Designing a nanobody against a Cytophagales reactive intermediate/imine deaminase

The nanobody covers a helical surface and adjoining loops on the reactive intermediate/imine deaminase from Cytophagales. Every structure and outcome here, and so every statement about binding, is computed rather than measured.

Target: MKRILFTLFACSLALAGYAQTSSTPPATPPYTDAVEASGLLFVSGQIGRLNGQLVTDSFEAEAHQVMKNVEQILKKRGLSCNDLVNVTIYLTDMRNYGKINDVYRTYFTGQKPLPARVCVAVKELPFNANVEIAGVAAMAK

Starting nanobody: DVQLQASGGGSVQAGGSLRLSCVASQNYNVIGLSGWYRQVPGSQRERVALIIKAIMVDAGSVEGRFTISRDNAKNSIYLQMNNLKPEDSAVYYCRAFLYTDYWGQGTQVTVSS

The predicted pose of the binder on its target:
């Protein structure tokens, strides 16, 4: 009897204390996915979210989702990753540098020069992401 | 000098299947990184399916209908395409990432309504 009551009480407190999902609708973010200016398309930093959920199966799966999200924003403007001219990569762990390079290169098909790029480590990223990528694309003139 | 030979394209009706093959002409060491791309005239090449080490990644536009595989003993990769749709019509290119990029010559896939 005592162990059953203690277990139920602990489970109730644990469930109440660890509800992570918001019950309120998220606010509209204070940024847009991309902004066009002076013949350039500035793509907001993307993390590896699909349908509101971070992809966590592996770093490579997360990184692919980031690149797909960048690619999708570009496709809405009739562009591809080959149109990127500048890329910033944020990692939380530089040990993933080889893995991000392996994923990243598959999004370029050799029809244009690869973008200028920087890759740096940061303390943390939103939603516990392990990688975030922002870019600038040249729009056709 | 590695050459990739793509084959297995052809004409099929919608809902049909094809299996594409890509064979290397010389020894190469594929560092776990190869794939299939496709191109419709007037567009850039589109990624269809990749092998990155043990991870297989496909494009969302194929909706899980395509499966990539590899036979290392034959220096070959394959693309199994099921439930083909007219929008899958394209030239399909294999690609291998070694110390440089290698592309196959392409194989035409045509899907009729």
């Amino acid at each position: 009897m005592k162990r059953i009551l203690f277990t139920l009480f602990a489970c109730s407190l644990a469930l109440a204390g660890y509800a992570q999902t918001s019950s309120t609708p998220p606010a509209t973010p204070p940024y847009t996915d991309a902004v066009e200016a002076s013949g350039l398309l500035f793509v907001s930093g993307q993390i590896g979210r699909l349908n509101g959920q971070l992809v966590t199966d592996s770093f490579e799966a997360e990184a692919h989702q980031v690149m797909k999200n960048v690619e999708q924003i570009l496709k809405k403007r009739g562009l591809s990753c080959n149109d990127l001219v500048n890329v910033t990569i944020y990692l939380t762990d530089m040990r993933n540098y080889g893995k991000i390079n392996d994923v990243y290169r598959t999004y370029f098909t050799g029809q244009k020069p690869l973008p200028a790029r920087v890759c740096v480590a940061v303390k943390e990223l939103p939603f516990n992401a392990n990688v975030e990528i922002a870019g600038v694309a040249a729009m056709a003139k | 000098d590695v050459q990739l030979q793509a084959s297995g394209g052809g004409s099929v009706q919608a809902g049909g299947s094809l299996r594409l093959s890509c064979v290397a002409s010389q020894n190469y060491n594929v560092i776990g990184l190869s794939g299939w791309y496709r191109q419709v005239p007037g567009s850039q090449r589109e990624r269809v399916a990749l092998i990155i080490k043990a991870i297989m990644v496909d494009a969302g536009s194929v909706e899980g209908r395509f499966t990539i595989s590899r036979d290392n003993a034959k220096n070959s990769i394959y693309l199994q395409m099921n439930n083909l749709k007219p929008e899958d019509s394209a030239v399909y290119y294999c690609r291998a990432f070694l110390y440089t990029d290698y592309w196959g010559q392409g194989t035409q896939v045509t899907v009729s309504s």

Numbering is sequential along each chain, not by an antibody scheme. Each step edits the nanobody and is compared with the template, the best design so far.

Step 1. In CDR2, Lys53 grazes the target's Asp102 and Val57 rests against its His64. What do Lys53→Met and Val57→His do? Result: The modelled interaction gets weaker, and no reliable pose emerges. Losing a charge or crowding His64 with a ring could be responsible.

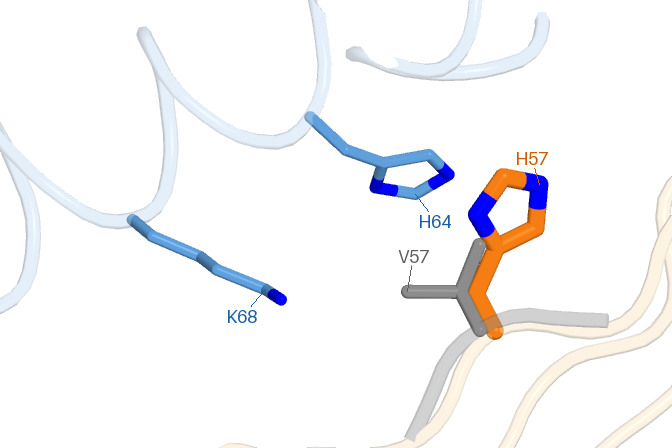
Val57→His beside target His64 and Lys68, with the old side chain gray, the new one orange and target residues blue. In every panel, a dashed line is a polar contact in that particular model; the text counts only contacts that most of the models share.

Step 2. Leu50 in CDR2 packs against target Thr106, while Arg95 in CDR3 hydrogen-bonds to the backbone of target Phe108. How do Leu50→Ser and Arg95→Leu fare? Result: The modelled interface deteriorates, leaving the pose uncertain. Serine offers less packing surface, and leucine's side chain cannot hydrogen-bond, so either may contribute.

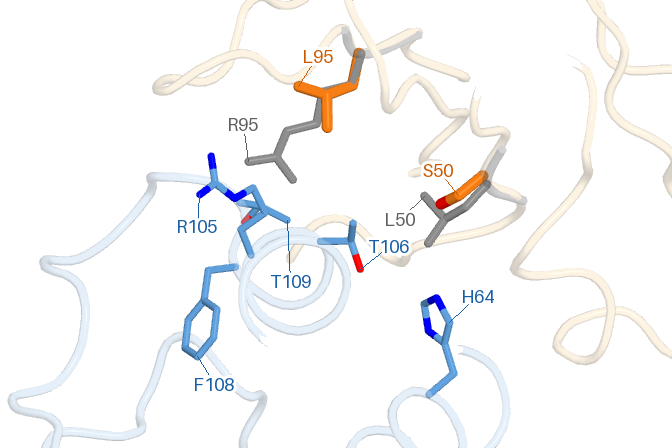
Arg95→Leu and Leu50→Ser near target Thr106 and Phe108.

Step 3. Arg95's CDR3 neighbour Phe97 lies against target Arg105 and Thr106. What follows from Arg95→Tyr and Phe97→Trp? Result: The modelled interaction weakens, with no dependable placement. The larger ring at 97 may fit poorly, or tyrosine may miss arginine's backbone bond.

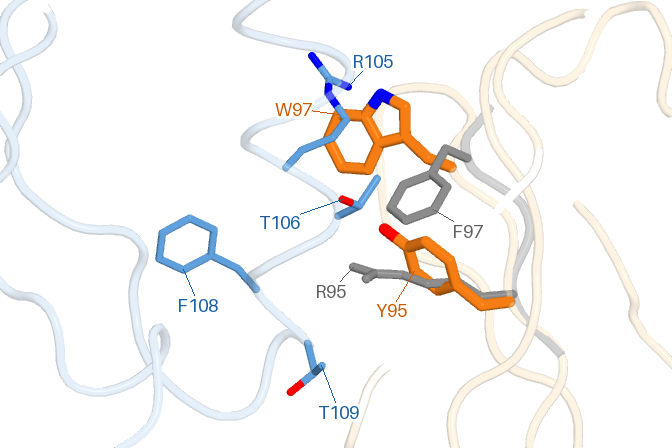
Phe97→Trp and Arg95→Tyr near target Arg105, Thr106 and Phe108.

Step 4. Leu33 in CDR1 touches target Asp102 and Arg105. What does Leu33→Ile change? Result: The modelled interface improves, and this becomes the template. Ile33 touches only Asp102, and the binder's Phe97 loses contact with Thr106. The contacts do not explain the gain, though isoleucine's branching may suit the local backbone.

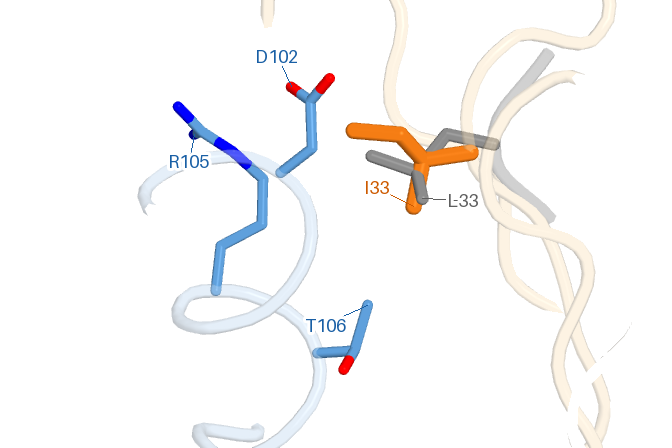
Leu33→Ile with target Asp102, Arg105 and Thr106.

Step 5. With Ile33 against target Asp102 and Arg95 bonded to the target backbone, what happens after Ile33→Tyr and Arg95→Ser? Result: The modelled interaction gets much weaker, and the pose is unresolved. Tyrosine may be too bulky, or serine too short to reach the backbone.

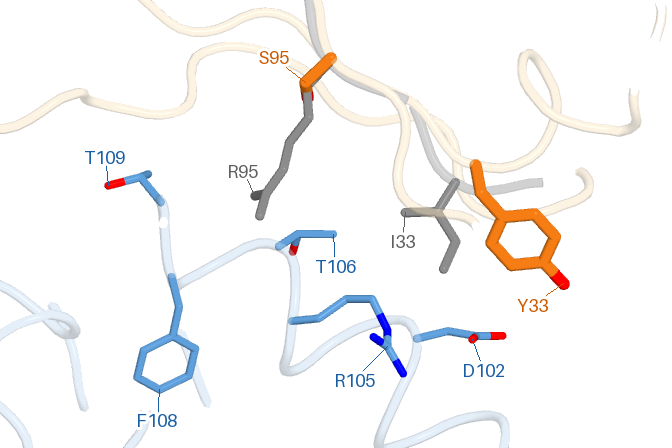
Ile33→Tyr and Arg95→Ser near target Asp102 and Phe108.

Step 6. Ile33 contacts the target's acidic Asp102, whereas Ala59 in CDR2 has no steady partner. How do Ile33→Lys and Ala59→Lys perform? Result: The modelled interface deteriorates sharply, without a trustworthy pose. Lysine could pair with Asp102, but target Arg105 is also nearby and might repel it.

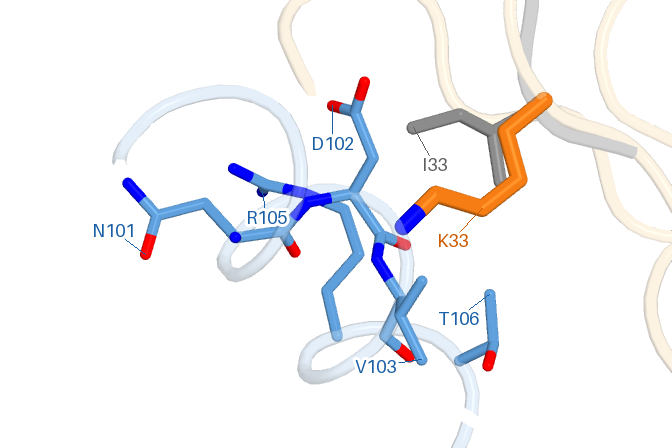
Ile33→Lys near target Asp102 and Arg105.

Step 7. In CDR2, Ile55 meets target Glu60 and Val57 meets His64. What comes of Ile55→Leu and Val57→Asp? Result: The modelled interaction gets stronger, and both edits enter the template. Leu55 spreads across Glu60, Ala61 and His64. Asp57 keeps the His64 packing, adds a hydrogen bond to it and forms a salt bridge with Lys68. An acid plausibly suits this spot, although either edit could supply the gain.

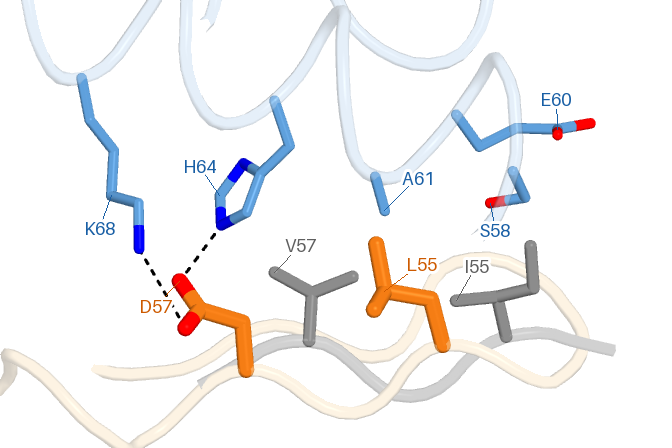
Val57→Asp and Ile55→Leu with target Glu60, Ala61, His64 and Lys68.

Step 8. Ile31 in CDR1 makes no lasting target contact, and Phe97 leans on target Arg105. What is the effect of Ile31→Pro and Phe97→Ile? Result: The modelled interaction is far weaker, with no credible pose. Proline may distort CDR1, but this pair alone cannot separate the two edits.

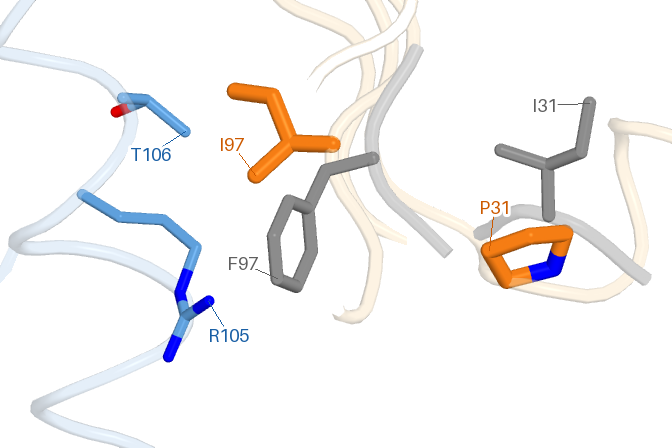
Phe97→Ile and Ile31→Pro, with target Arg105 and Thr106.

Step 9. Ile33 and Phe97 rest on target Asp102 and Arg105, respectively. How does the design respond to Ile33→Thr and Phe97→Tyr? Result: The modelled interface deteriorates greatly, and placement becomes unreliable. Each edit adds a hydroxyl, which may be costly to bury without a partner.

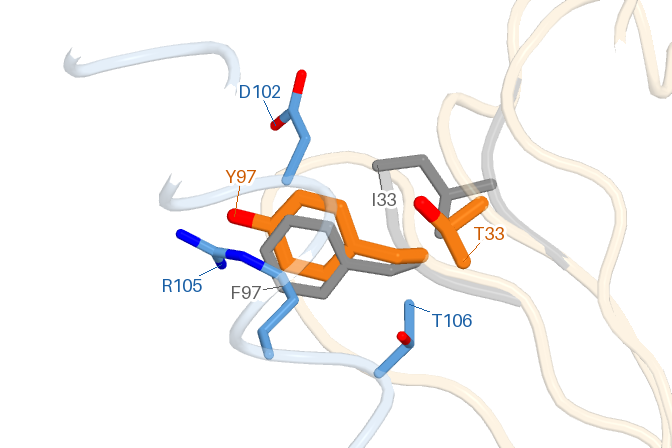
Ile33→Thr and Phe97→Tyr near target Asp102, Arg105 and Thr106.

Step 10. Neither Gly32 in CDR1 nor Tyr99 in CDR3 steadily touches the target. What do Gly32→Asn and Tyr99→Gly bring? Result: The modelled interface improves, so the template takes both. Neither new residue makes steady contact, but the binder's Ile52 now packs against target Glu60, and Lys53 forms a salt bridge with that glutamate. The effect seems indirect, perhaps through loop shape.

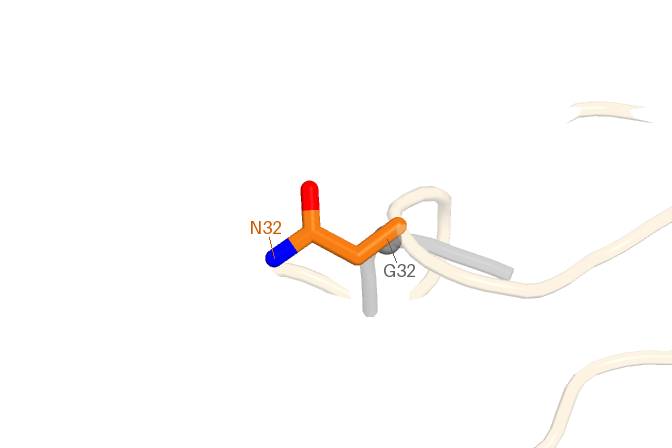
Gly32→Asn, with no target residue close enough to be drawn.

Step 11. In CDR2, Leu50 now covers target Thr106 and Tyr107, and Ile52 touches Glu60, Val103 and Thr106. What about Leu50→Lys and Ile52→Val? Result: A much weaker modelled interaction follows, with no settled pose. Burying a charge or shortening a packing side chain could disrupt this largely nonpolar contact.

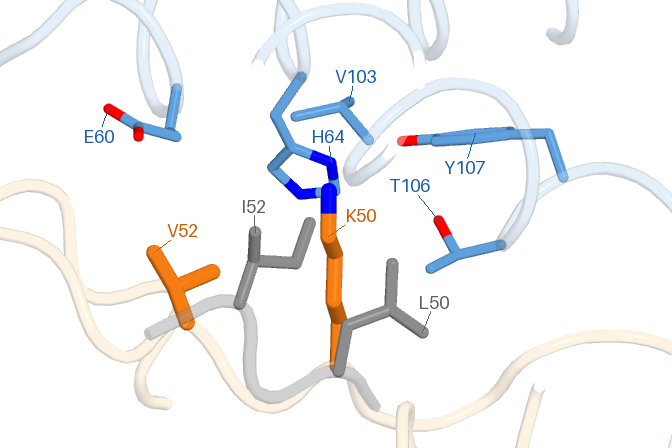
Ile52→Val and Leu50→Lys near target Glu60, Val103, Thr106 and Tyr107.

Step 12. Arg95 now hydrogen-bonds to the backbones of target Arg105 and Phe108. What does Arg95→Val do? Result: The modelled interface deteriorates severely. Val95 has no steady contact, and the binder shifts. Ile33 gains Val103 and Thr106, and Ile52 trades Val103 for His64, while framework Tyr37 loses its packing on Thr109 and Arg45 its backbone bond to Gln111. This single edit suggests that arginine's long, hydrogen-bonding side chain anchors the pose.

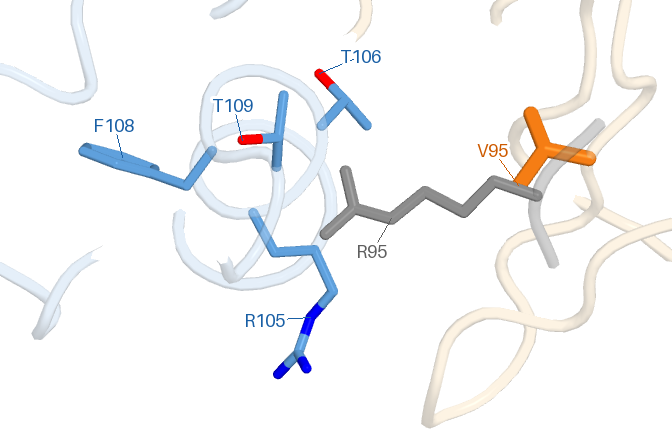
Arg95→Val with target Arg105, Thr106, Phe108 and Thr109.

Step 13. Ile33 still meets target Asp102, and Arg95 the target backbone. Where do Ile33→Arg and Arg95→Tyr lead? Result: The modelled interaction weakens greatly, and the pose is undetermined. Losing Arg95 may be enough, so the effect of Arg33 is unclear.

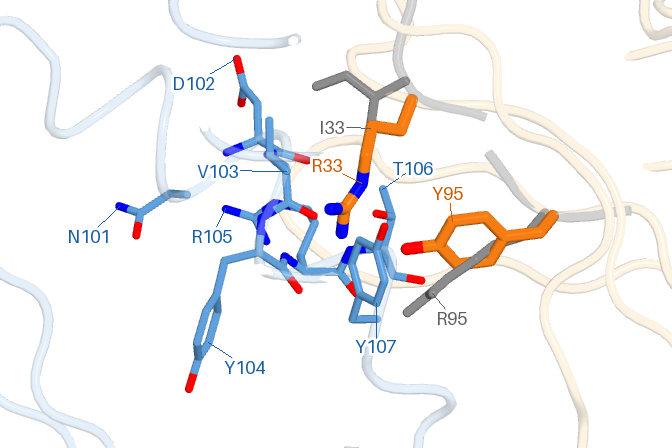
Ile33→Arg and Arg95→Tyr near target Asp102, Arg105 and Thr106.

Step 14. Tyr28 in CDR1 lacks a steady target contact, while Phe97 touches target Arg105. How do Tyr28→Asp and Phe97→Ile turn out? Result: The modelled interaction gets stronger, and both are carried forward. Asp28 makes no steady contact, but Ile97 packs against Asp102, Arg105 and Thr106, and Gly99's backbone bonds to Asp102. Ile52 trades Val103 and Thr106 for His64, while Lys53 packs against Glu60 and loses a salt bridge to Asp102. Isoleucine may fit this helix well, though Asp28 could contribute. Step 8's loss therefore probably reflects Pro31 or the earlier template.

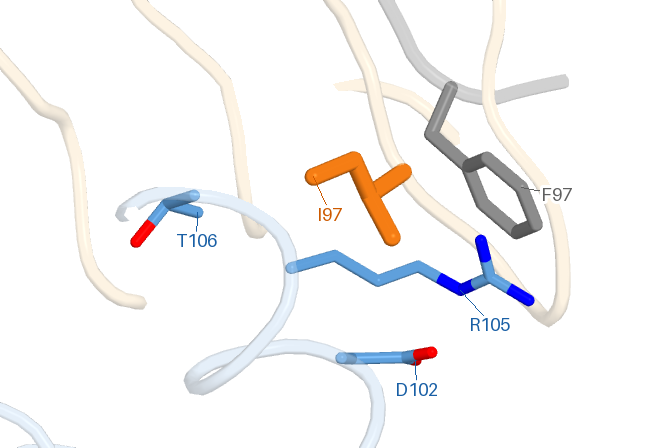
Phe97→Ile with target Asp102, Arg105 and Thr106.

Step 15. Ile33 and Ile97 both touch target Asp102, with Ile97 also reaching Arg105 and Thr106. What do Ile33→Trp and Ile97→Arg produce? Result: The modelled interface is far poorer, with no convincing pose. Tryptophan may crowd the helix, or the new arginine may repel Arg105.

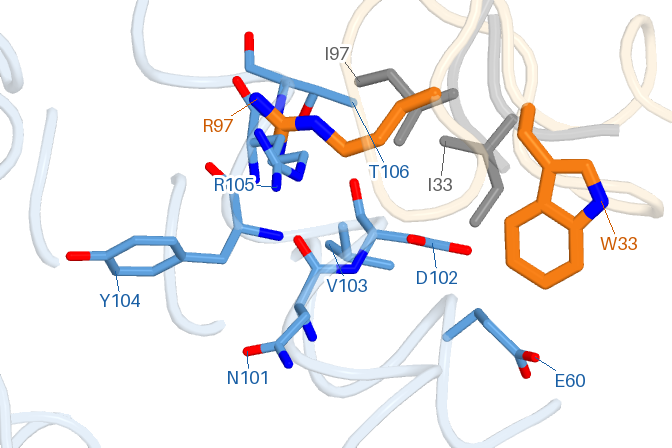
Ile33→Trp and Ile97→Arg near target Asp102, Arg105 and Thr106.

Step 16. In CDR2, Lys53 packs against target Glu60 and forms a salt bridge with it, while Asp58 has no steady partner. What follows from Lys53→Ser and Asp58→Tyr? Result: The modelled interaction is essentially unchanged, and the template stays. Neither new residue holds a contact, and the binder's Arg45 loses its packing on Gln111. The salt bridge appears dispensable, unless Tyr58 compensates indirectly.

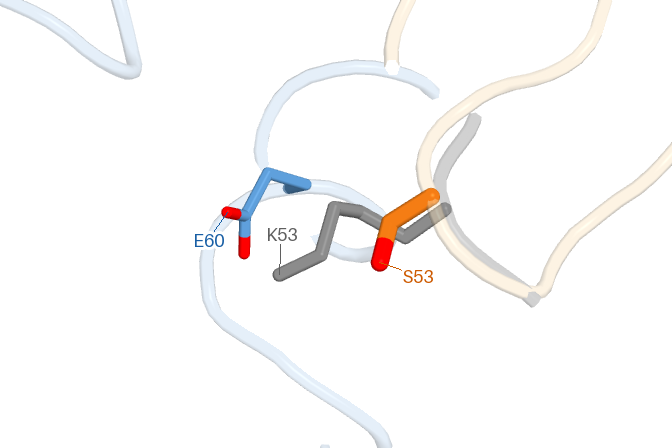
Lys53→Ser beside target Glu60.

The best design comes from step 14 and carries Tyr28→Asp, Gly32→Asn, Leu33→Ile, Ile55→Leu, Val57→Asp, Phe97→Ile and Tyr99→Gly. Its modelled interface is confidently placed and far better than the starting one.

Final nanobody: DVQLQASGGGSVQAGGSLRLSCVASQNDNVINISGWYRQVPGSQRERVALIIKALMDDAGSVEGRFTISRDNAKNSIYLQMNNLKPEDSAVYYCRAILGTDYWGQGTQVTVSS

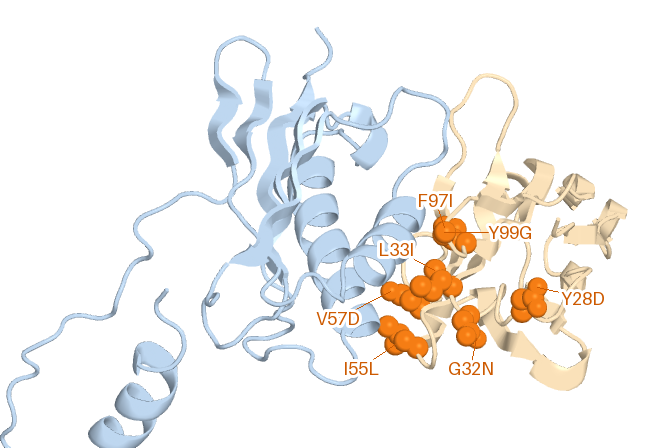
The final complex, with the target pale blue, the binder pale orange and side chains that differ from the start as orange spheres.

For this target, the predictions most clearly favor arginine at binder position 95, bonded to the backbones of Arg105 and Phe108. Around it they favor medium-sized nonpolar side chains: Ile33 and Ile97 against the helix bearing Asp102, Leu50 on Thr106, and Ile52 on Glu60 and His64. Polar partners complete the interface, with binder Asp57 meeting His64 and Lys68, and Asp101 meeting Arg105. In the unedited framework, Tyr37, Gln44 and Arg45 engage target Asn82, Thr106, Thr109 and Gln111, while Arg47 pairs with Glu71 despite the like charge of nearby Lys75.

The predictions argue against replacing Arg95. More tentatively, since these edits came in pairs, they disfavor bulky, polar or positively charged replacements at 33 and 97, polar or charged ones at 50, and proline at 31.